# Fitting an antibody to ClpS

How can a binder hold a surface that mixes aromatic rings, charged side chains and exposed backbone? This site on the ATP-dependent Clp protease adapter protein ClpS presents all three, across helices and a short loop. Burying a ring sheds water favorably, but burying a polar group is costly unless it finds a partner.

Target sequence: MGVMSIALPDVDREVQQRESPEHPAVWQTVVWNDPVNLMSYVVHVFRSYFGFSTDRATALMMDVHERGHAVVAEGPREQMELHAQAMHDYGLWATVRRIPR

Starting antibody Fv: VH: DVQLQESGPSLVKPSQTLSLTCSVTGDSVTSNGWSWIRKFPGNRLEYMGYVAADGDPEYNPSLKSRISITRDTSKNQYYLDLNSVTTEDTATYYCANIPLEYWGQGTLVTVSA VL: DIVLTQSPATLSVTPGNSVSLSCRASQSVIKLLHWYQQKSHESPRLLIKAASTLASGIPSRFSGSGSGTDFTLSINSVETEDFGMYFCQQGFGEVYTFGGGTKLEIK

Predicted complex (target, then binder):
């Protein structure tokens, strides 16, 4: 197993044990293309749930249609999971993914 | 927890502009969309429009010539202006977030000479 | 505009019995259909979102079903605090619209 070393003392580990919030992981909610949902429906789900303008909701829907997916939100993991669940409740396909920092 | 509160006059004369304020706490007016809804005598609800998270307004076409919905990010407020009112505009006015989960208490505005 | 027709206009029920309220859309709104309760002198309260998802803090005796044009709000074992107005609302059209409401009253 490990051999004790003369490296920096355990003081740094104790400070890091009280983890700083300035390094929270960033997560995304990603909506994926599916063959069932009308493009107009997807636009209105984005407007009515996220409060996007029609122009922004349409641009995101076009990304879903043409690129296969769109990132619709970023933030803390639990909030992104709530968004993905809301998308599922509307009948859309969505996942959450982590962005390393 | 998001809270919304309407404020403004309760009596407006015909042909004037109805102006209401919604004060928002617990959320930022820039992180969501914000709506105005009214309830007429007889329990008919009408969606009036919203200001989107990016600042663009979207209006009910039946009101588009008379309505303006704006916001002030420094005060965390958004506003309804309805021009050229008639007695038909007498209603209880509500502010609400998108997706219409949190509502203000409502304010009755009477349009009368 | 998408017209939402609610029926019946008034529904009288004895507490403890179950009821269903209907909302029919003039064209498909898929799952962009929501239900609200409004009691006298109160703001609307969201009950059901996305046709069938129970909103936070709403008792499980409430449920929603349907998609497309035909939607139902069900209340299993009505309680005295449930009396009031019920509205459906659609978010699919260019203009969001509400139904005319169903009044739930004590029999």
């Amino acid at each position: 197993m490990g051999v004790m070393s003369i490296a920096l003392p355990d003081v740094d580990r104790e400070v890091q044990q009280r983890e700083s919030p300035e390094h929270p992981a960033v997560w995304q909610t990603v909506v994926w293309n599916d063959p069932v949902n009308l493009m107009s429906y997807v636009v209105h789900v984005f407007r009515s749930y996220f409060g996007f303008s029609t122009d922004r909701a349409t641009a995101l829907m076009m990304d879903v249609h043409e690129r296969g997916h769109a990132v619709v939100a970023e933030g803390p993991r639990e909030q992104m999971e709530l968004h993905a669940q809301a998308m599922h409740d509307y009948g859309l396909w969505a996942t959450v993914r982590r962005i390393p920092r | 927890d998001v809270q919304l509160q309407e404020s403004g006059p309760s009596l407006v004369k015909p042909s004037q502009t109805l102006s209401l304020t919604c004060s928002v706490t617990g959320d930022s007016v820039t992180s969501n969309g914000w709506s105005w809804i009214r309830k007429f005598p007889g329990n008919r609800l009408e969606y009036m429009g919203y200001v989107a998270a990016d600042g663009d307004p979207e209006y009910n076409p039946s009101l588009k010539s008379r309505i303006s919905i704006t916001r002030d990010t420094s005060k965390n407020q958004y506003y309804l202006d309805l021009n050229s009112v008639t007695t038909e505009d007498t209603a209880t006015y509500y502010c609400a977030n998108i997706p219409l989960e949190y509502w203000g208490q409502g304010t009755l505005v009477t349009v009368s000479a | 505009d998408i017209v939402l027709t609610q029926s019946p206009a008034t529904l009288s029920v004895t507490p403890g019995n179950s009821v269903s309220l209907s909302c029919r859309a003039s064209q498909s709104v898929i799952k962009l259909l929501h239900w609200y309760q409004q009691k006298s002198h109160e703001s609307p309260r969201l009950l059901i979102k996305a046709a069938s998802t129970l909103a936070s803090g709403i008792p499980s005796r409430f449920s929603g079903s349907g998609s497309g044009t035909d939607f139902t709000l069900s209340i299993n074992s009505v309680e005295t605090e449930d009396f009031g107005m019920y509205f459906c609302q659609q978010g699919f059209g260019e203009v969001y619209t509400f139904g005319g409401g169903t009044k739930l009253e004590i029999k």

HC and LC mark the antibody's heavy and light chains, each numbered sequentially; all other residues belong to ClpS. Every candidate is built from and compared with the parent, the best design so far. All structures and effects come from comparing computer predictions, and none is measured.

## The light-chain loops and their heavy-chain neighbors

Q: What do LC Lys31Arg in CDR-L1 and LC Phe92Gly in CDR-L3 do together?

A: Predicted binding is improved, and this candidate becomes the parent. The lysine only grazes ClpS, whereas arginine hydrogen-bonds to the backbone of Asp89 and lies against Tyr90. Glycine gives up the phenylalanine's packing with Tyr41 and His44 but keeps the backbone hydrogen bond to His44. HC Tyr50 loses its bond to Arg47. Arginine's flat, donor-rich tip plausibly suits this spot, though neither mutation is tested alone.

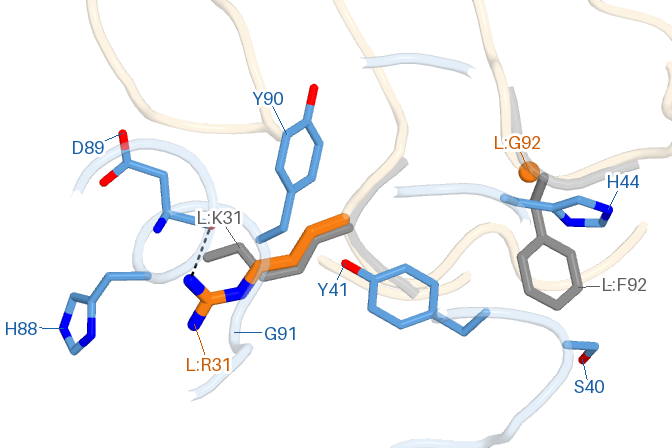
LC Lys31Arg and Phe92Gly near ClpS Tyr41, His44, Asp89 and Tyr90, with old side chains gray, new ones orange and target residues blue. Only one of the repeated predictions is pictured each time, with dashes for its possible hydrogen bonds; the text counts only contacts that most of the models share.

Q: How does a candidate with HC Asp54Asn, LC Ile30Asn and LC Leu32Pro fare?

A: It underperforms badly in silico, and no reliable binding arrangement emerges. In the parent, LC Ile30 rests on Tyr41, and LC Leu32 nestles among Tyr41, His44, Val45 and Tyr90. A polar amide and a backbone-constraining proline may spoil this hydrophobic patch, but the CDR-H2 mutation, beside Ser53, could also contribute.

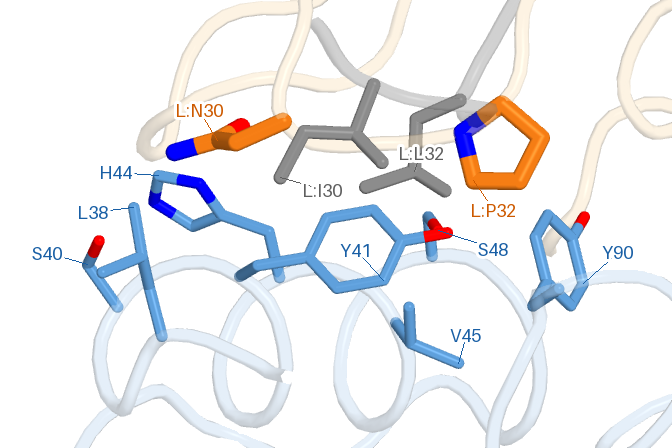
LC Leu32Pro and Ile30Asn, overlaid on the parent's pose, near ClpS Tyr41, His44, Val45 and Tyr90.

Q: What happens with HC Gly33Glu in CDR-H1 plus LC Gly91Tyr and LC Gly93Ser in CDR-L3?

A: Predicted binding is sharply reduced, and the placement on ClpS becomes uncertain. HC Gly33 originally skims Phe50 and Gly51, while the LC glycines lie near His44 and Ser48 or Arg47. Added side chains might crowd the interface or strain a loop; the culprit cannot be singled out.

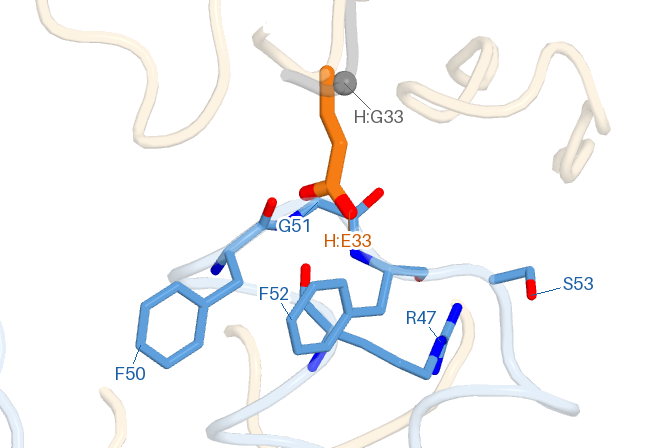
HC Gly33Glu, overlaid on the parent's pose, near ClpS Phe50, Gly51 and Phe52.

Q: And LC Ile30Leu combined with LC Thr53Val in CDR-L2?

A: The pair is predicted to impair binding severely, leaving no trustworthy pose. Leucine shifts the branch point of the side chain that meets Tyr41, and valine removes the hydroxyl that hydrogen-bonds to Asp89. Even conservative substitutions change shape and polarity.

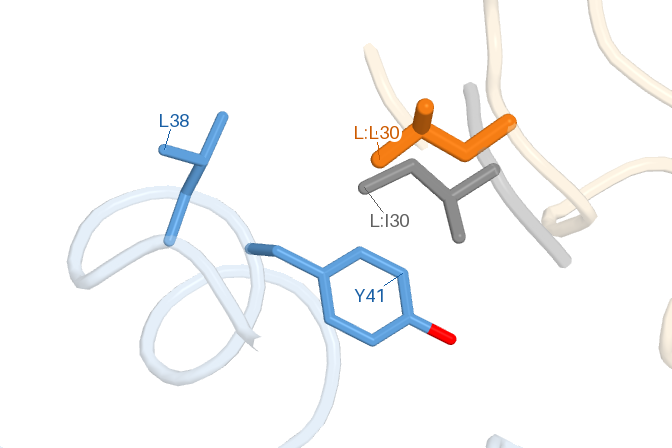
LC Ile30Leu beside ClpS Leu38 and Tyr41.

## Around Ser53, Tyr49 and Asp89 of ClpS

Q: What is the effect of HC Asp54Glu in CDR-H2?

A: It is predicted to stabilize the complex and is carried forward. Aspartate hardly reaches Ser53. Glutamate, one methylene longer, hydrogen-bonds to that residue's backbone, lies against Ser53 and Arg56, and forms a salt bridge with Arg56. HC Tyr50 also regains its bond to Arg47. With charge unchanged, reach is the likely advantage.

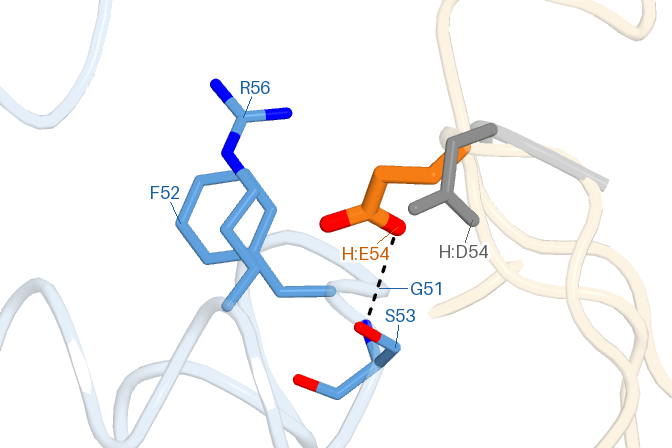
HC Asp54Glu beside ClpS Ser53 and Arg56.

Q: What does LC Thr53Val do alone?

A: Predicted binding is essentially unchanged, so the parent stays. The similarly shaped valine still touches Asp89 but cannot hydrogen-bond to it, and the HC Glu54 salt bridge also disappears. The hydroxyl seems dispensable. This points to LC Ile30Leu, or the combination, for the earlier loss, although the parent has since changed.

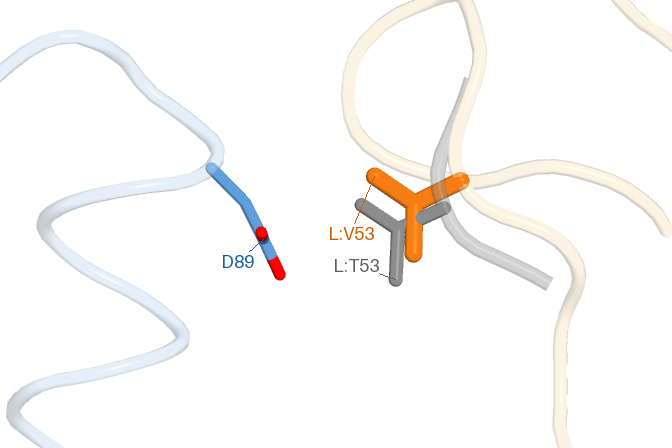
LC Thr53Val beside ClpS Asp89.

Q: How does CDR-H3 respond to HC Pro99Asp?

A: The mutation is predicted to destabilize the complex greatly. Proline sits against Tyr49, whereas aspartate, in a different binding pose, forms a salt bridge with Arg47 and hydrogen bonds with Thr54. These new bonds evidently do not compensate. Proline probably offers both a nonpolar surface and a constraint on loop shape.

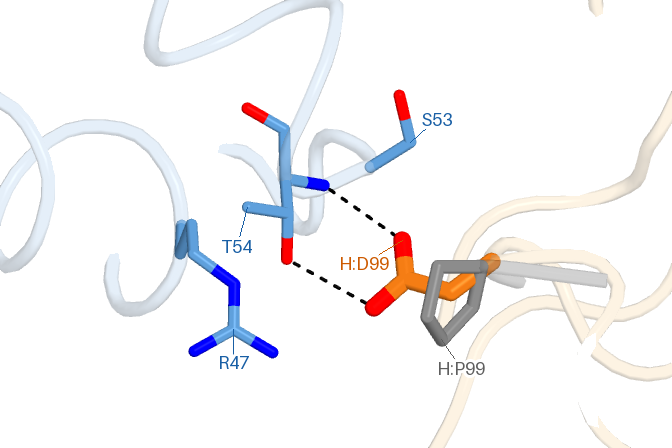
HC Pro99Asp with ClpS Arg47, Ser53 and Thr54, the parent overlaid on the new pose.

Q: What follows from LC Ala50Asn in CDR-L2?

A: Predicted binding is greatly reduced. Alanine fits against Asp89 and Tyr90, but asparagine keeps only Tyr90. The disturbance spreads: LC Arg31 and LC His34 lose Tyr90, and LC Leu32 loses Val45. The larger, polar side chain appears to unseat its neighbors.

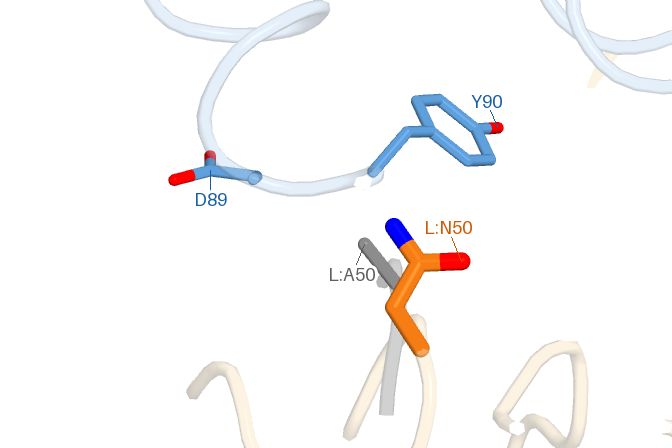
LC Ala50Asn beside ClpS Asp89 and Tyr90.

## The Arg47 to Phe52 stretch and the periphery

Q: What comes of HC Ala53Ile in CDR-H2 with LC Glu94Asp and LC Tyr96Trp in CDR-L3?

A: This candidate outperforms the parent in silico and replaces it. Isoleucine keeps alanine's backbone hydrogen bond to Gly51 and adds packing against Gly51 and Phe52. LC Asp94 bonds to Arg47 through its own backbone, where glutamate made only glancing contact. Tryptophan gives up tyrosine's hydrogen bond to the Ser48 backbone but covers Arg47 as well as Ser48. The HC Glu54 salt bridge is lost. Broader packing may explain the gain, but the credit belongs to the set.

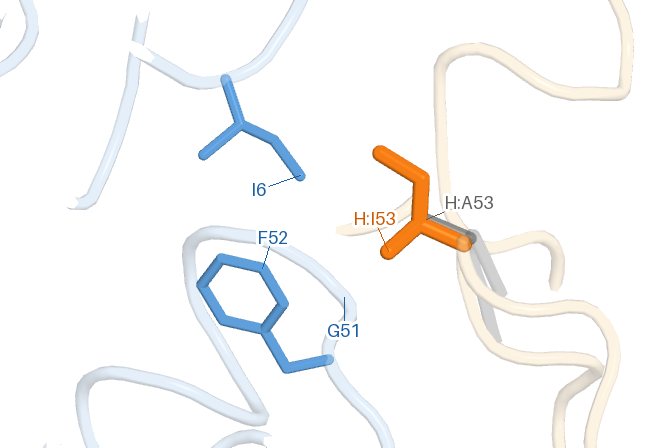
HC Ala53Ile near ClpS Ile6, Gly51 and Phe52.

Q: What about HC Gly26Tyr in CDR-H1 together with LC Gly93Asp?

A: Predicted binding holds about level, and neither is kept. HC position 26 has no lasting contact with ClpS either way. Aspartate, like glycine, only brushes His44 and Arg47, so a nearby opposite charge does not guarantee a salt bridge.

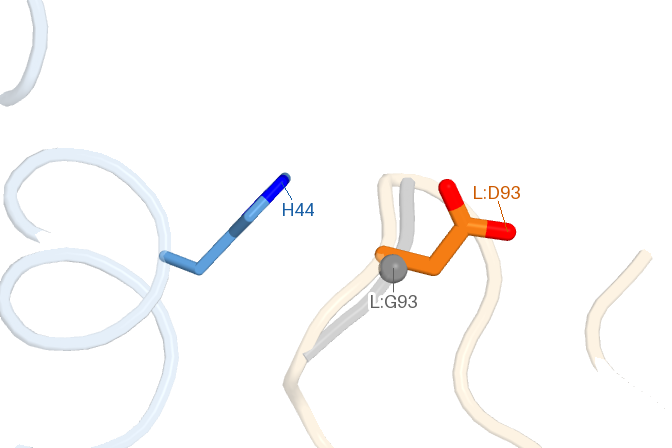
LC Gly93Asp near ClpS His44.

Q: What does HC Ile98Thr do in CDR-H3?

A: It performs much like the parent in silico and is set aside. Isoleucine contacts Ser48, Tyr49 and Gly51. Threonine keeps Ser48 and Gly51, while both it and HC Pro99 lose Tyr49. A smaller β-branched residue apparently suffices.

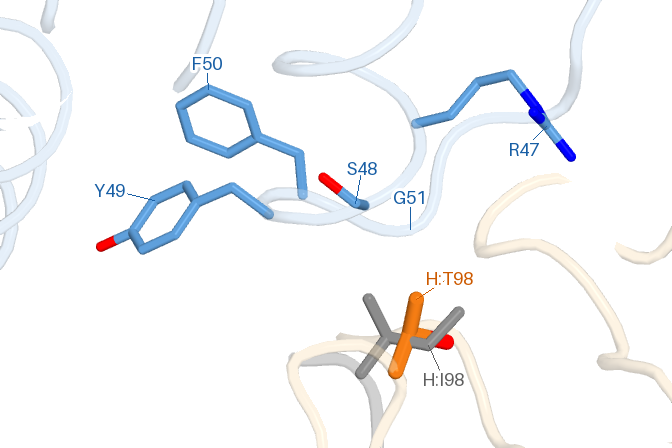
HC Ile98Thr beside ClpS Ser48, Tyr49 and Gly51.

Q: How do HC Tyr102His in CDR-H3 and LC Gly93Tyr compare with the parent?

A: Predicted binding is about the same, and the parent remains. Neither residue at HC position 102 engages ClpS steadily, and LC Tyr93 stays marginal to His44 and Arg47. Since LC position 93 accepts both aspartate and tyrosine, the earlier serine there looks the least likely culprit in its trio.

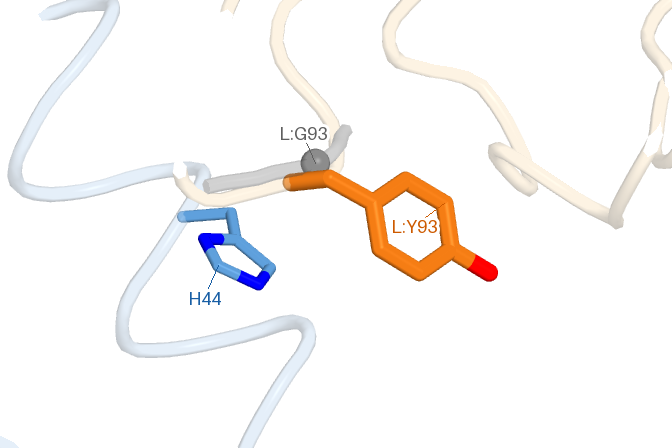
LC Gly93Tyr near ClpS His44.

Q: What is the result of LC Asp94Gln?

A: Predicted binding is effectively unchanged, so aspartate stays. Glutamine preserves the backbone bond to Arg47 and adds a hydrogen bond to Thr54. LC Gly93 gains a backbone bond to Arg47 as LC Gly92 loses its bond to His44, so gains and losses may cancel.

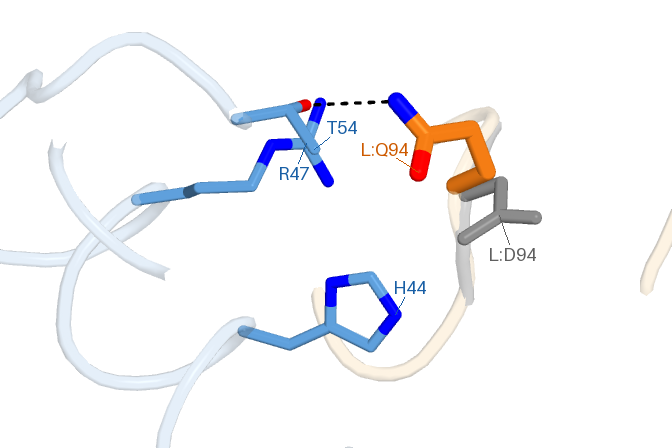
LC Asp94Gln near ClpS His44, Arg47 and Thr54.

Q: And LC Asp94Ser?

A: This candidate also matches the parent in silico and is not adopted. The backbone bond to Arg47 persists. With aspartate, glutamine and serine comparable, the main chain probably does the work here.

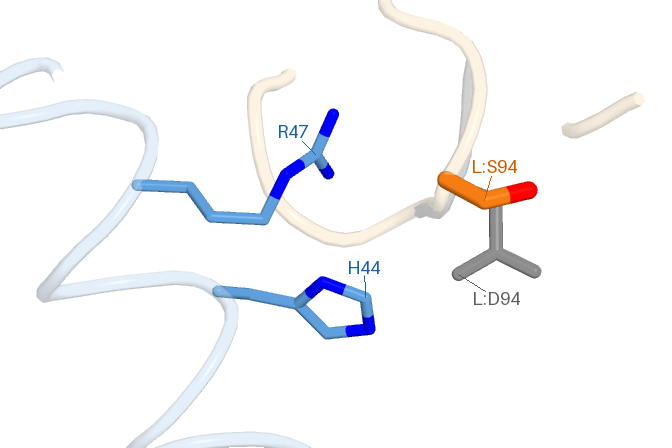
LC Asp94Ser near ClpS His44 and Arg47.

## Across the heavy-chain loops

Q: What does HC Glu54Asn do?

A: It is predicted to impair binding markedly. Asparagine scarcely meets Ser53, losing glutamate's hydrogen bond there and its packing with Arg56. HC Glu58, LC Arg31 and LC Ala50 also shed packing contacts. Aspartate underperformed glutamate too, so length likely matters, and charge may help even without a persistent salt bridge.

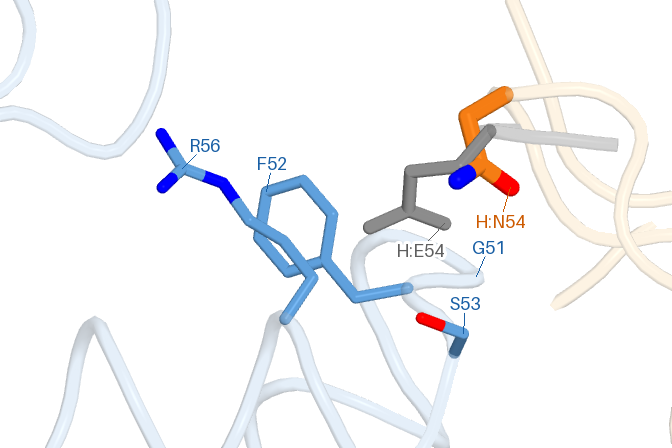
HC Glu54Asn beside ClpS Ser53 and Arg56.

Q: How does the combination of HC Ala52Ser, HC Pro99Tyr and LC Arg31Phe behave?

A: Predicted binding is heavily reduced. Serine keeps Ser53 but loses alanine's contact with Phe52. Tyrosine still meets Tyr49, as proline does. Phenylalanine touches Tyr90 and Gly91 of ClpS but cannot make arginine's hydrogen bond to the Asp89 backbone. HC Glu58 and HC Ile98 lose packing too. Any of the mutations could be responsible.

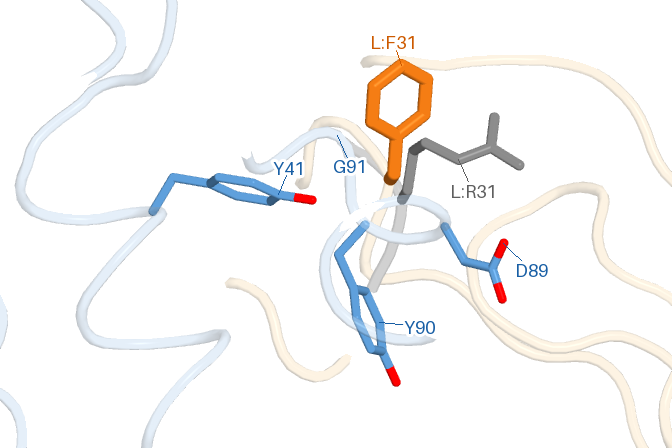
LC Arg31Phe near ClpS Asp89, Tyr90 and Gly91.

Q: What happens with HC Asp27Tyr in CDR-H1?

A: Predicted binding shows no real change, and the mutation is left behind. Neither side chain holds a contact with ClpS, which presumably explains why such different chemistry is tolerated.

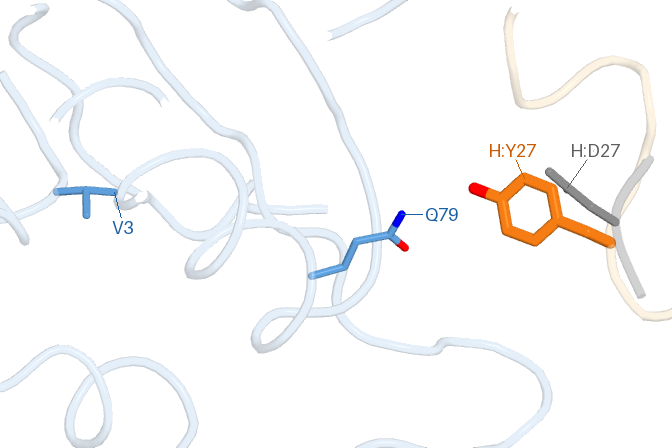
HC Asp27Tyr with ClpS Val3 and Gln79.

Q: What about HC Ile98Phe with LC Gly92Phe?

A: The pair falls far below the parent in silico. LC Phe92 recovers its original packing with Tyr41 and His44, while HC Phe98 keeps Ser48 and Gly51 but loses Tyr49. The hydrogen bonds from LC Thr53 to Asp89 and LC Asp94 to Arg47 vanish. Threonine loses Tyr49 without penalty, so added bulk at either position is a likelier explanation.

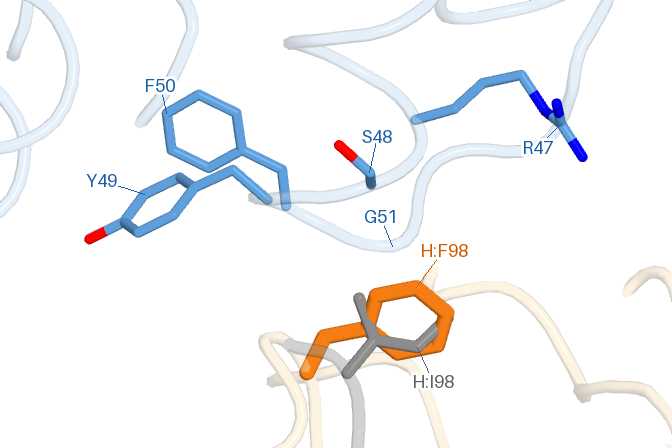
HC Ile98Phe beside ClpS Ser48, Tyr49 and Gly51.

## What ClpS wants from a binder

The best design carries HC Ala53Ile and Asp54Glu with LC Lys31Arg, Phe92Gly, Glu94Asp and Tyr96Trp. Its interface is modelled with confidence, and its predicted binding is greatly improved over the start.

Final sequence: VH: DVQLQESGPSLVKPSQTLSLTCSVTGDSVTSNGWSWIRKFPGNRLEYMGYVAIEGDPEYNPSLKSRISITRDTSKNQYYLDLNSVTTEDTATYYCANIPLEYWGQGTLVTVSA VL: DIVLTQSPATLSVTPGNSVSLSCRASQSVIRLLHWYQQKSHESPRLLIKAASTLASGIPSRFSGSGSGTDFTLSINSVETEDFGMYFCQQGGGDVWTFGGGTKLEIK

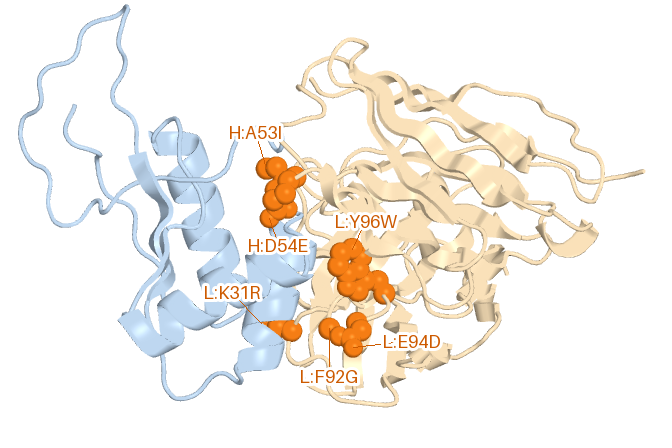
The final complex, with ClpS pale blue, the antibody pale orange and side chains that differ from the start as orange spheres.

Around Tyr41 and Tyr90, the predictions favor close nonpolar packing from LC Ile30, Leu32 and the small Ala50, with LC Arg31 reaching the Asp89 backbone. At Ser53 and Arg56, they favor a long acidic residue, HC Glu54. HC Tyr50 and Glu58, never varied, supply polar contacts to Arg47 and its surroundings.

Along Arg47 to Phe52, the favored design uses HC Ala52, Ile53 and LC Trp96 for packing, a compact β-branched residue at HC position 98, and HC Pro99. CDR-L3 hydrogen-bonds through its backbone at LC Gly92 and position 94. HC positions 26, 27 and 102 and LC positions 53, 93 and 94 tolerate the alternatives tried on the later parents, without gain.

The predictions argue against asparagine at LC position 50 or HC position 54, aspartate at HC position 99, and paired phenylalanines at HC position 98 and LC position 92. Overall, they favor side chains that reach a partner while leaving neighboring contacts in place.